The chemical problem at this site is a helix that mixes negative charge with greasy surface: a binder has to cover the nonpolar side chains without stranding the glutamates beside them. The target is a Swiss Army Knife 2H phosphoesterase domain-containing protein from Naegleria, possibly just one domain of it, and the binder is a 125-residue nanobody. All structures and binding outcomes here are computed predictions, never assay measurements.

Target sequence: MAPKHSSKIGKKTISSTLGQGELVFNGGYLGLSGEIVEIFCETFKPHIEKHVPKEYQKKKDDRDKSSHHHITLMLKEDVKKALEALPNVFPDFLPPNANAESLNIEHLLNVMAQNVNFSEIKCLGIGRQAKGSDETLFLVVEWPSANSFLQKVNATTRDFHITLGFKDKDIHGVAKNYTTLLK

Starting nanobody: QVQLVESGGGSVQAGGSLRLSCAASGTISNFLKMGWFRQAPGKEREGVAALFPKNSRAYYADSVKGRFTVSLDNAKNTVYLQMNSLKPEDTALYYCAARSPSSTDYSGQNGYDYWGQGTQVTVSA

The two are predicted to dock like this:
């Protein structure tokens, strides 16, 4: 029997004090979307309209094929690491006799739903990064339990953020935390 | 001060429909978010549906997706909850709630500033 693979698509509904949301693995990354994320964009909407050019927002929407927003938790490579770690780190949240070959994205999403706090998510405001002629604007997000989960499953901890827009392309590999907040 | 008044509750048999209304004393399009909540006896209050008035995006709890629809009538300053294919599990006191755009604390009590008194929905088997 062929093992289930991390490249499968999957989703899991989340309810929290911030509203409804969805954990979605789309084959490339695992992210959180829905009311839980959009409430921050709506709360900061006057500041976004003031500081994020509409052209930048259109570039983000074109990249995402959607005007909806998300918070990325894991890239595909980290999803694979997390699946491999689950039997050792979270055995009590898995079916009896689970091993890496029997686990799939649905198992990871279920374990995350039970072990990450979706009510603690905090938005600090608009951050900005620039590199050369590239510029990107985002909401800075603090989410300690998600980083704790990532560490436990050998995934990369992250500067969580909600991308709002960029001039030509987004900038990766740079800080997107409280040090980047607009003054 | 904003007042929210729910109406349209009642008794219906399983499979039936009801439409709840939430009339507001303030202009609904000025709110950041409107929500519908329900509370069954002995249970915690839960979110059912939410609507962002400015872009009309709506979100639903899994238990009601495909059966319930939230909508806004700006002319009547009223939010509706259309409830179809009702089940006994939908029996609860239903609340309308609104969030002010000036509120920045959404980590608190459900993230809403104004609450109605509720309207009872009872679904018989």
């Amino acid at each position: 029997m062929a093992p289930k693979h991390s490249s499968k698509i999957g989703k899991k509904t989340i309810s929290s004090t911030l509203g409804q949301g969805e954990l979605v693995f789309n084959g490339g990354y695992l992210g959180l979307s829905g009311e839980i994320v959009e409430i921050f964009c709506e709360t900061f909407k006057p500041h976004i309209e003031k500081h994020v050019p509409k052209e930048y927002q259109k570039k983000k929407d074109d990249r995402d094929k959607s005007s909806h927003h998300h918070i990325t938790l894991m890239l595909k490579e980290d999803v694979k690491k997390a699946l491999e770690a689950l039997p050792n780190v979270f055995p009590d949240f898995l079916p009896p006799n689970a091993n890496a070959e029997s686990l799939n994205i649905e198992h990871l999403l279920n374990v995350m739903a039970q072990n990450v706090n979706f009510s603690e998510i905090k938005c600090l405001g608009i951050g900005r990064q620039a590199k050369g002629s590239d510029e990107t604007l985002f909401l800075v997000v603090e989410w300690p339990s998600a980083n704790s989960f990532l560490q436990k499953v050998n995934a990369t901890t992250r500067d969580f953020h909600i991308t709002l827009g960029f001039k030509d392309k987004d900038i990766h590999g740079v800080a997107k935390n409280y040090t980047t907040l607009l003054k | 001060q904003v007042q929210l008044v729910e109406s349209g509750g009642g008794s219906v048999q399983a499979g039936g429909s009801l439409r709840l209304s939430c009339a507001a004393s303030g202009t609904i399009s000025n709110f950041l978010k409107m929500g519908w909540f329900r509370q069954a006896p002995g249970k915690e209050r839960e979110g059912v549906a939410a609507l962002f008035p400015k872009n009309s995006r709506a979100y639903y709890a899994d238990s009601v997706k495909g059966r319930f629809t939230v909508s806004l009538d700006n002319a009547k300053n009223t939010v509706y909850l259309q409830m179809n294919s009702l089940k006994p599990e939908d029996t609860a006191l239903y609340y309308c709630a609104a969030r002010s755009p000036s509120s920045t604390d959404y980590s608190g009590q459900n993230g809403y500033d104004y609450w109605g008194q509720g309207t009872q929905v009872t679904v018989s088997a």

Numbering runs sequentially along each chain, not by an antibody scheme. The target helix presents E35, E38 and E42 alongside I39, F40 and T43. The nanobody meets it with L32 and K33 from CDR1, F52, N55, R57 and Y59 from CDR2, and Y106 from CDR3, while framework D62 hydrogen-bonds to the target's T13. Each step modifies the incumbent, the best design so far, and is judged against it.

For F52Y with N55I, the model expects binding to fall. In the incumbent, F52 lies across the target's E35, E38, I39 and E42, and N55 hydrogen-bonds to E42; the variant has no reliable pose. Isoleucine cannot donate that bond, and the added hydroxyl may crowd the helix, but the two effects cannot be separated.

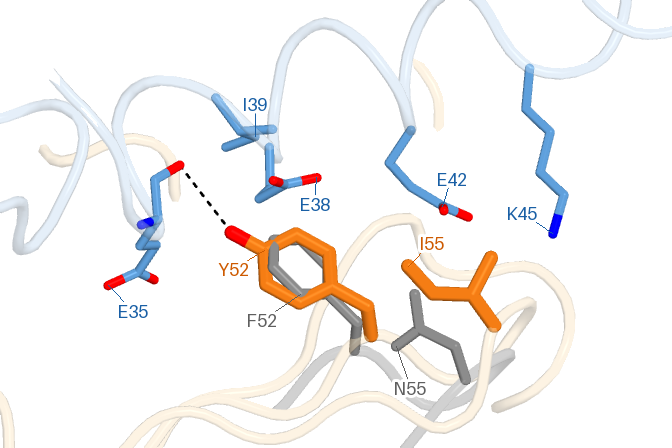
F52Y and N55I near target E35, E38, I39 and E42, with old side chains gray, new ones orange and target residues blue. Each close-up shows one of several predicted models, with close polar atoms joined by dashes; the discussion ignores those that don't recur across predictions.

The bottom line on Y59N with Y106M is poorer predicted binding. Y59 rests against the target's G34 and E35, and Y106 against L18, F40 and T43. With both rings gone the model cannot place the nanobody with confidence, perhaps because too much flat contact surface is lost.

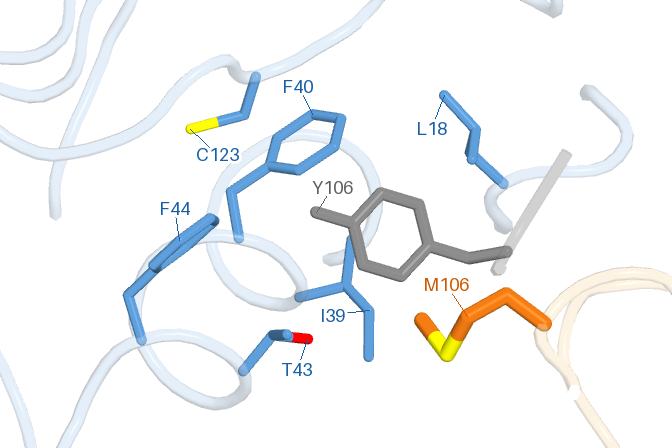
Y106M, overlaid on the earlier pose, near target L18, F40 and T43.

All told, the Y106R variant is predicted to bind more weakly. A flexible cation replaces the ring beside the target's L18 and F40, and the docking becomes uncertain. The helix is acidic overall, but this patch appears to offer a charge little compensation.

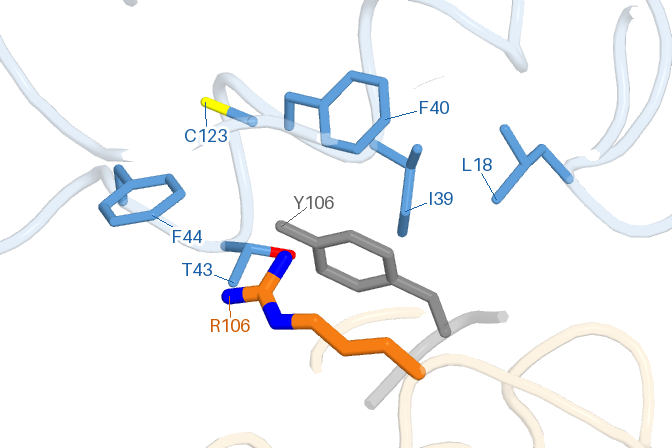
Y106R, overlaid on the earlier pose, near target L18, I39 and F40.

With R57A and N110D, binding is expected to drop. R57 forms a salt bridge with the target's E38, hydrogen-bonds to S67 and leans on H68, whereas N110 in CDR3 only grazes T17. No dependable pose results. Losing the arginine is the obvious suspect, though adding a carboxylate to a binder facing an acidic site could also cost something.

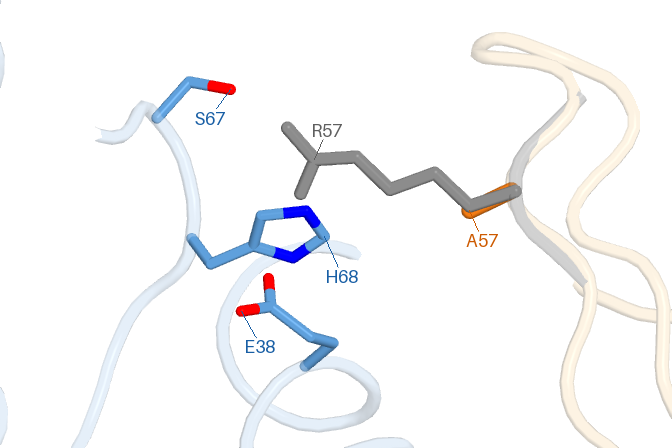
R57A, overlaid on the earlier pose, near target E38, S67 and H68.

For Y106F with G111Q, the verdict is much stronger predicted binding, and the pair enters the incumbent. Without its hydroxyl, the ring at 106 keeps the target's F40 and T43 and trades L18 for I39, which the nanobody's L32 gives up. G111 had no steady contact, but Q111 hydrogen-bonds to the backbone of the target's T17 and L18. A less polar ring and a new polar anchor both make sense; neither is tested alone.

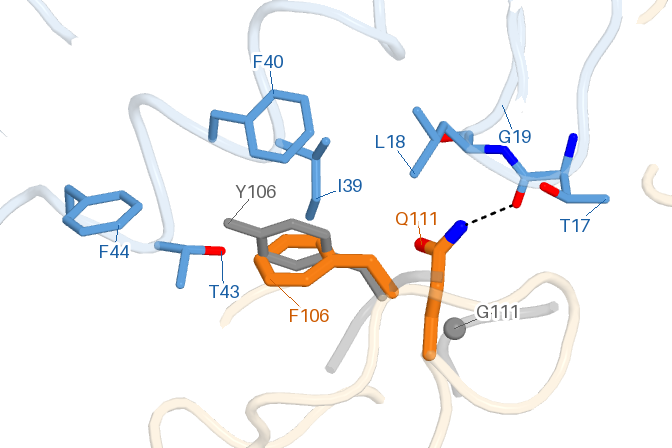
Y106F and G111Q near target T17, L18, I39, F40 and T43.

The K33Y and Y112S variant is modelled as binding far more weakly. K33 pairs with the target's E35 and lies along I39, while Y112 in CDR3 merely brushes E35. The model finds no convincing pose. Tyrosine cannot replace the ion pair, and shrinking 112 may also remove support within the nanobody.

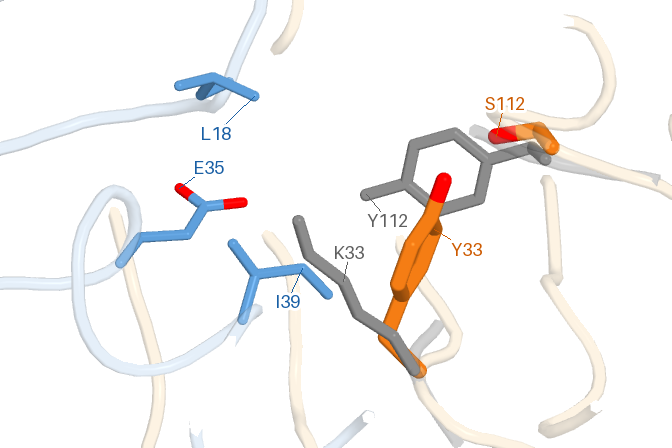
K33Y and Y112S, overlaid on the earlier pose, near target E35 and I39.

For S56G with S103N, the model expects binding to rise, and both are carried forward. Position 56 in CDR2 has no steady contact before or after, and 103 in CDR3 only skims the target's T43 either way. The contacts do not explain the gain; a change in loop conformation is one possibility.

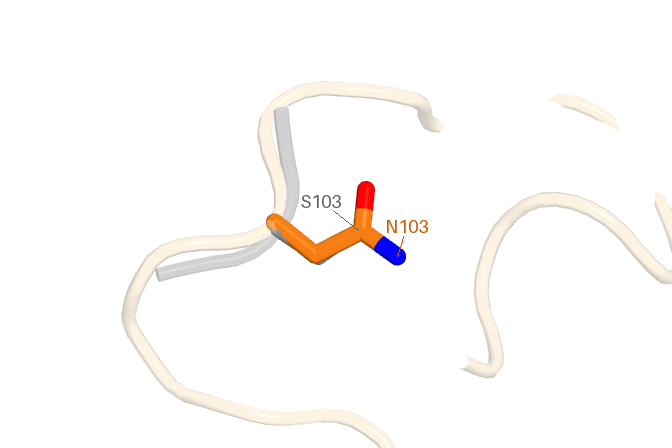
S103N, with no target residue close enough to draw.

N110S comes out with poorer predicted binding. In this incumbent the asparagine has no persistent contact with the target, and the serine makes none either. The interface offers no explanation, although the amide might help shape CDR3.

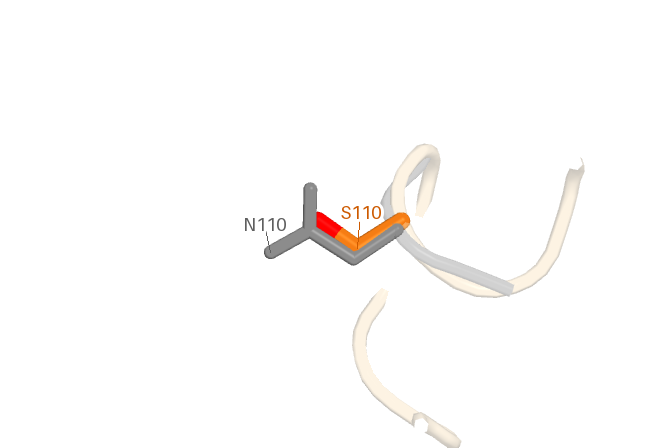
N110S, with no target residue within drawing range.

Taken together, R57S and Y59K are predicted to bind far more weakly. Serine is too short and uncharged to reproduce R57's links to the target's E38, S67 and H68, and lysine removes the ring over G34 and E35. No trustworthy pose remains, so a new positive charge near the glutamates does not seem to make up for the losses.

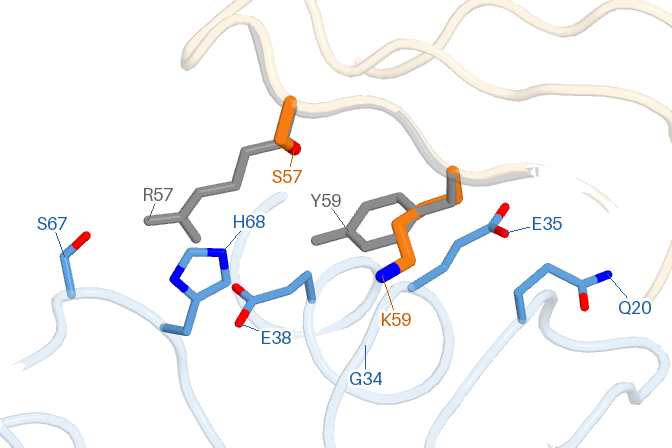
R57S and Y59K, overlaid on the earlier pose, near target G34, E35, E38 and H68.

With L32Y, the model expects binding to fall sharply. The leucine now sits against the target's E42 and T43, and the tyrosine retains only T43. The larger side chain makes less contact, which suggests that a rigid ring fits this spot poorly.

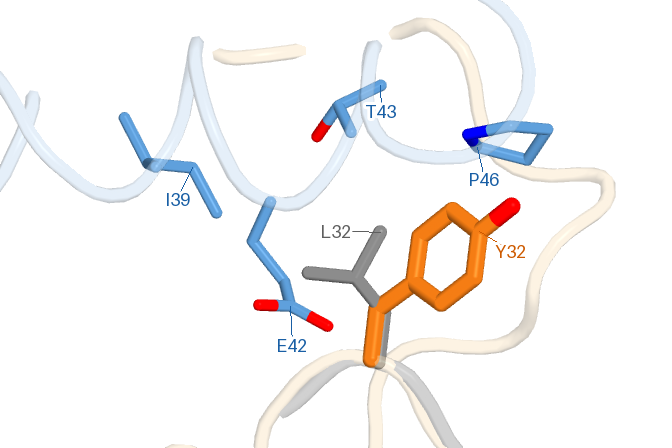
L32Y near target I39, E42 and T43.

The bottom line on Y59N with G108T is much poorer predicted binding. Besides taking the ring off the target's G34 and E35, this step alters a CDR3 glycine whose backbone hydrogen-bonds to that of the target's T17. The pose is unresolved. A branched threonine may disfavor the required backbone geometry, but its share of the loss is unknown.

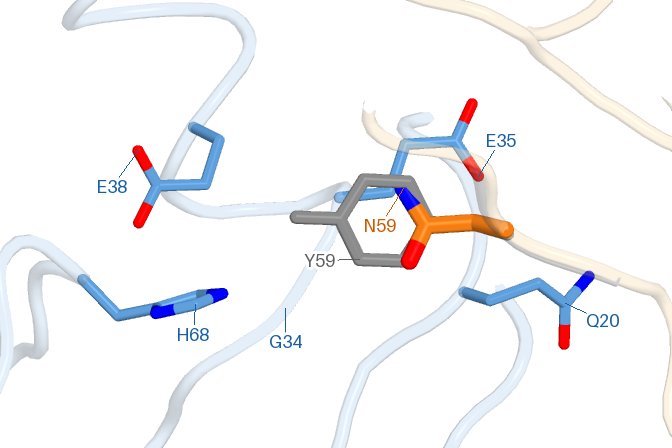
Y59N, overlaid on the earlier pose, near target G34 and E35.

Y59M, on its own, is computed to bind far more weakly, with no confident placement. This isolates position 59. The target's G34 has no side chain, leaving backbone that a flat ring can cover, and a flexible nonpolar chain apparently cannot do the same job.

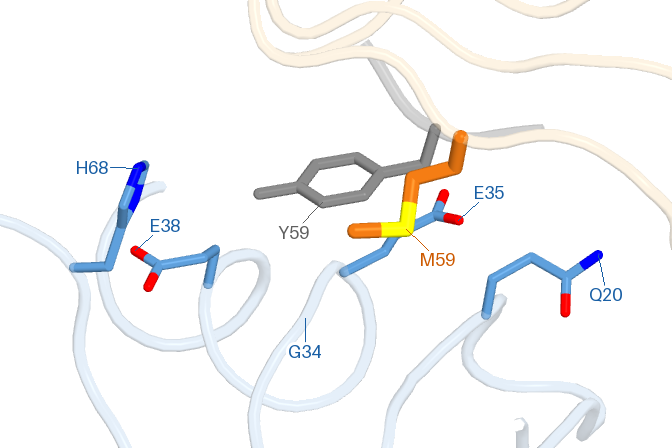
Y59M near target Q20, G34 and E35.

For P53V, binding is expected to rise, and the valine joins the incumbent. Neither residue touches the target steadily, so the contacts give no reason. Removing proline's backbone constraint might let CDR2 present the neighboring F52 and N55 more favorably.

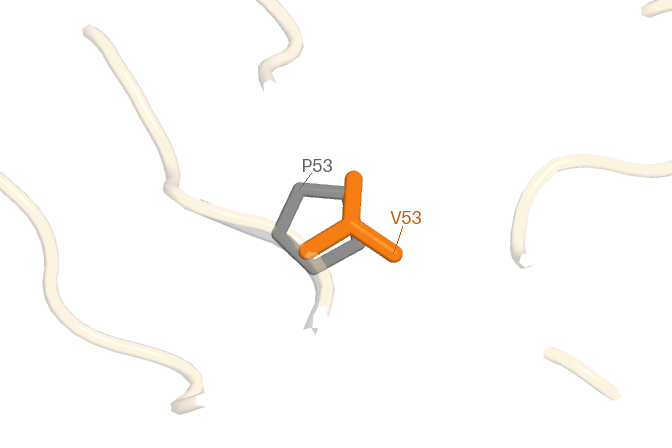
P53V, with no target residue near enough to show.

Y59A with Q111F yields much poorer predicted binding. Alanine leaves little to cover the target's G34 and E35, and a phenylalanine side chain cannot hydrogen-bond to the backbone of T17 and L18. The model settles on no pose. Since replacing Y59 alone is already costly, this says little about Q111 itself.

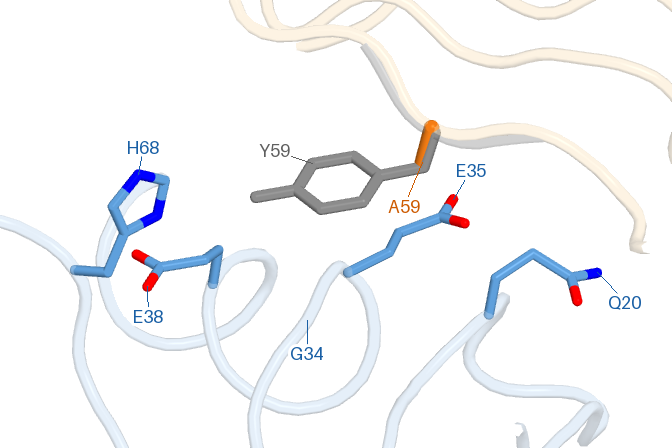
Y59A, overlaid on the earlier pose, near target G34 and E35.

All told, F106R is predicted to bind far more weakly. The phenylalanine nestles against the target's I39, F40 and T43, and arginine again leaves the docking uncertain. The result with either ring as the starting point suggests a largely nonpolar patch that resists a charge.

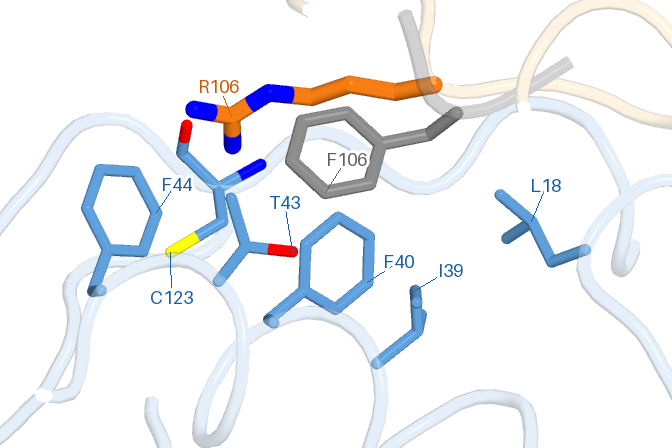
F106R, overlaid on the earlier pose, near target I39, F40 and T43.

For A50G with N55H, the model expects binding to decline. Position 50 in CDR2 just grazes the target's E35 in both forms, while H55 has only a glancing contact with E42 where asparagine made a hydrogen bond. Further off, F106 gains contact with the target's L18, but G108 loses its bond to T17 and Q111 its bond to L18. The lost hydrogen bonds plausibly outweigh the extra packing, whichever substitution causes the shift.

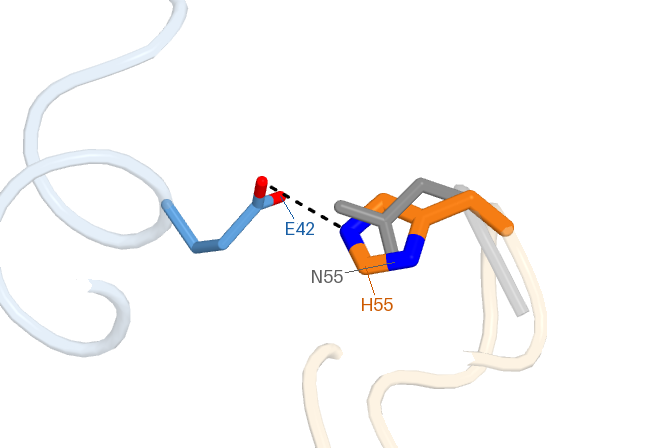
N55H near target E42.

The outcome for N55Y is much poorer predicted binding. Tyrosine lies against the target's E42 but does not preserve the hydrogen bond. As with isoleucine and histidine, the inference is that this carboxylate prefers a compact, well-aimed donor to added bulk.

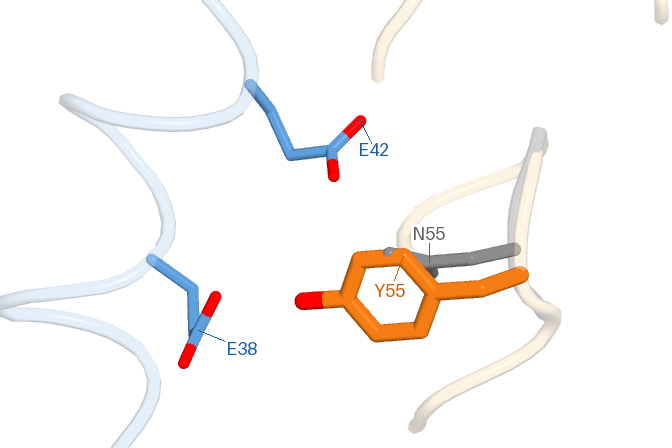
N55Y near target E38 and E42.

The best design overall carries P53V, S56G, S103N, Y106F and G111Q. It is predicted to bind far better than the starting nanobody, and its modelled interface is confident.

Final nanobody: QVQLVESGGGSVQAGGSLRLSCAASGTISNFLKMGWFRQAPGKEREGVAALFVKNGRAYYADSVKGRFTVSLDNAKNTVYLQMNSLKPEDTALYYCAARSPSNTDFSGQNQYDYWGQGTQVTVSA

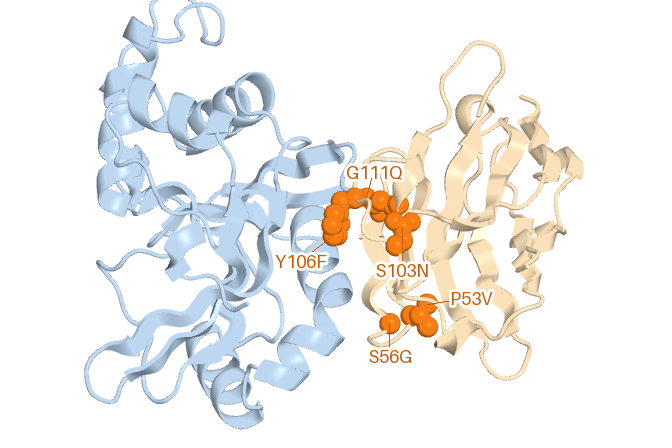
The whole final complex, with the target pale blue, the nanobody pale orange and side chains that differ from the start as orange spheres.

What the predictions favor is a polar partner for each helix glutamate, with rings over the surface around them. The nanobody's K33 and R57 supply positive charge to the target's E35 and E38, and F52 spans the helix between them, though these three were only ever changed alongside other substitutions. The evidence is more direct for a small amide at 55 facing E42, tyrosine at 59 over G34 and E35, leucine at 32 against E42 and T43, and an uncharged ring at 106, phenylalanine in the best design, against I39, F40 and T43.

Around that core, the nanobody's G108 and Q111 hold the backbone of the target's T17–L18 loop, R99 touches I39 and hydrogen-bonds to T43, and D62 bonds to T13. The predictions argue against charge at 106, a bulky ring at 32 or 55, and loss of the ring at 59. Positions without steady contact also deserve attention: the model prefers valine to proline at 53 and asparagine to serine at 110.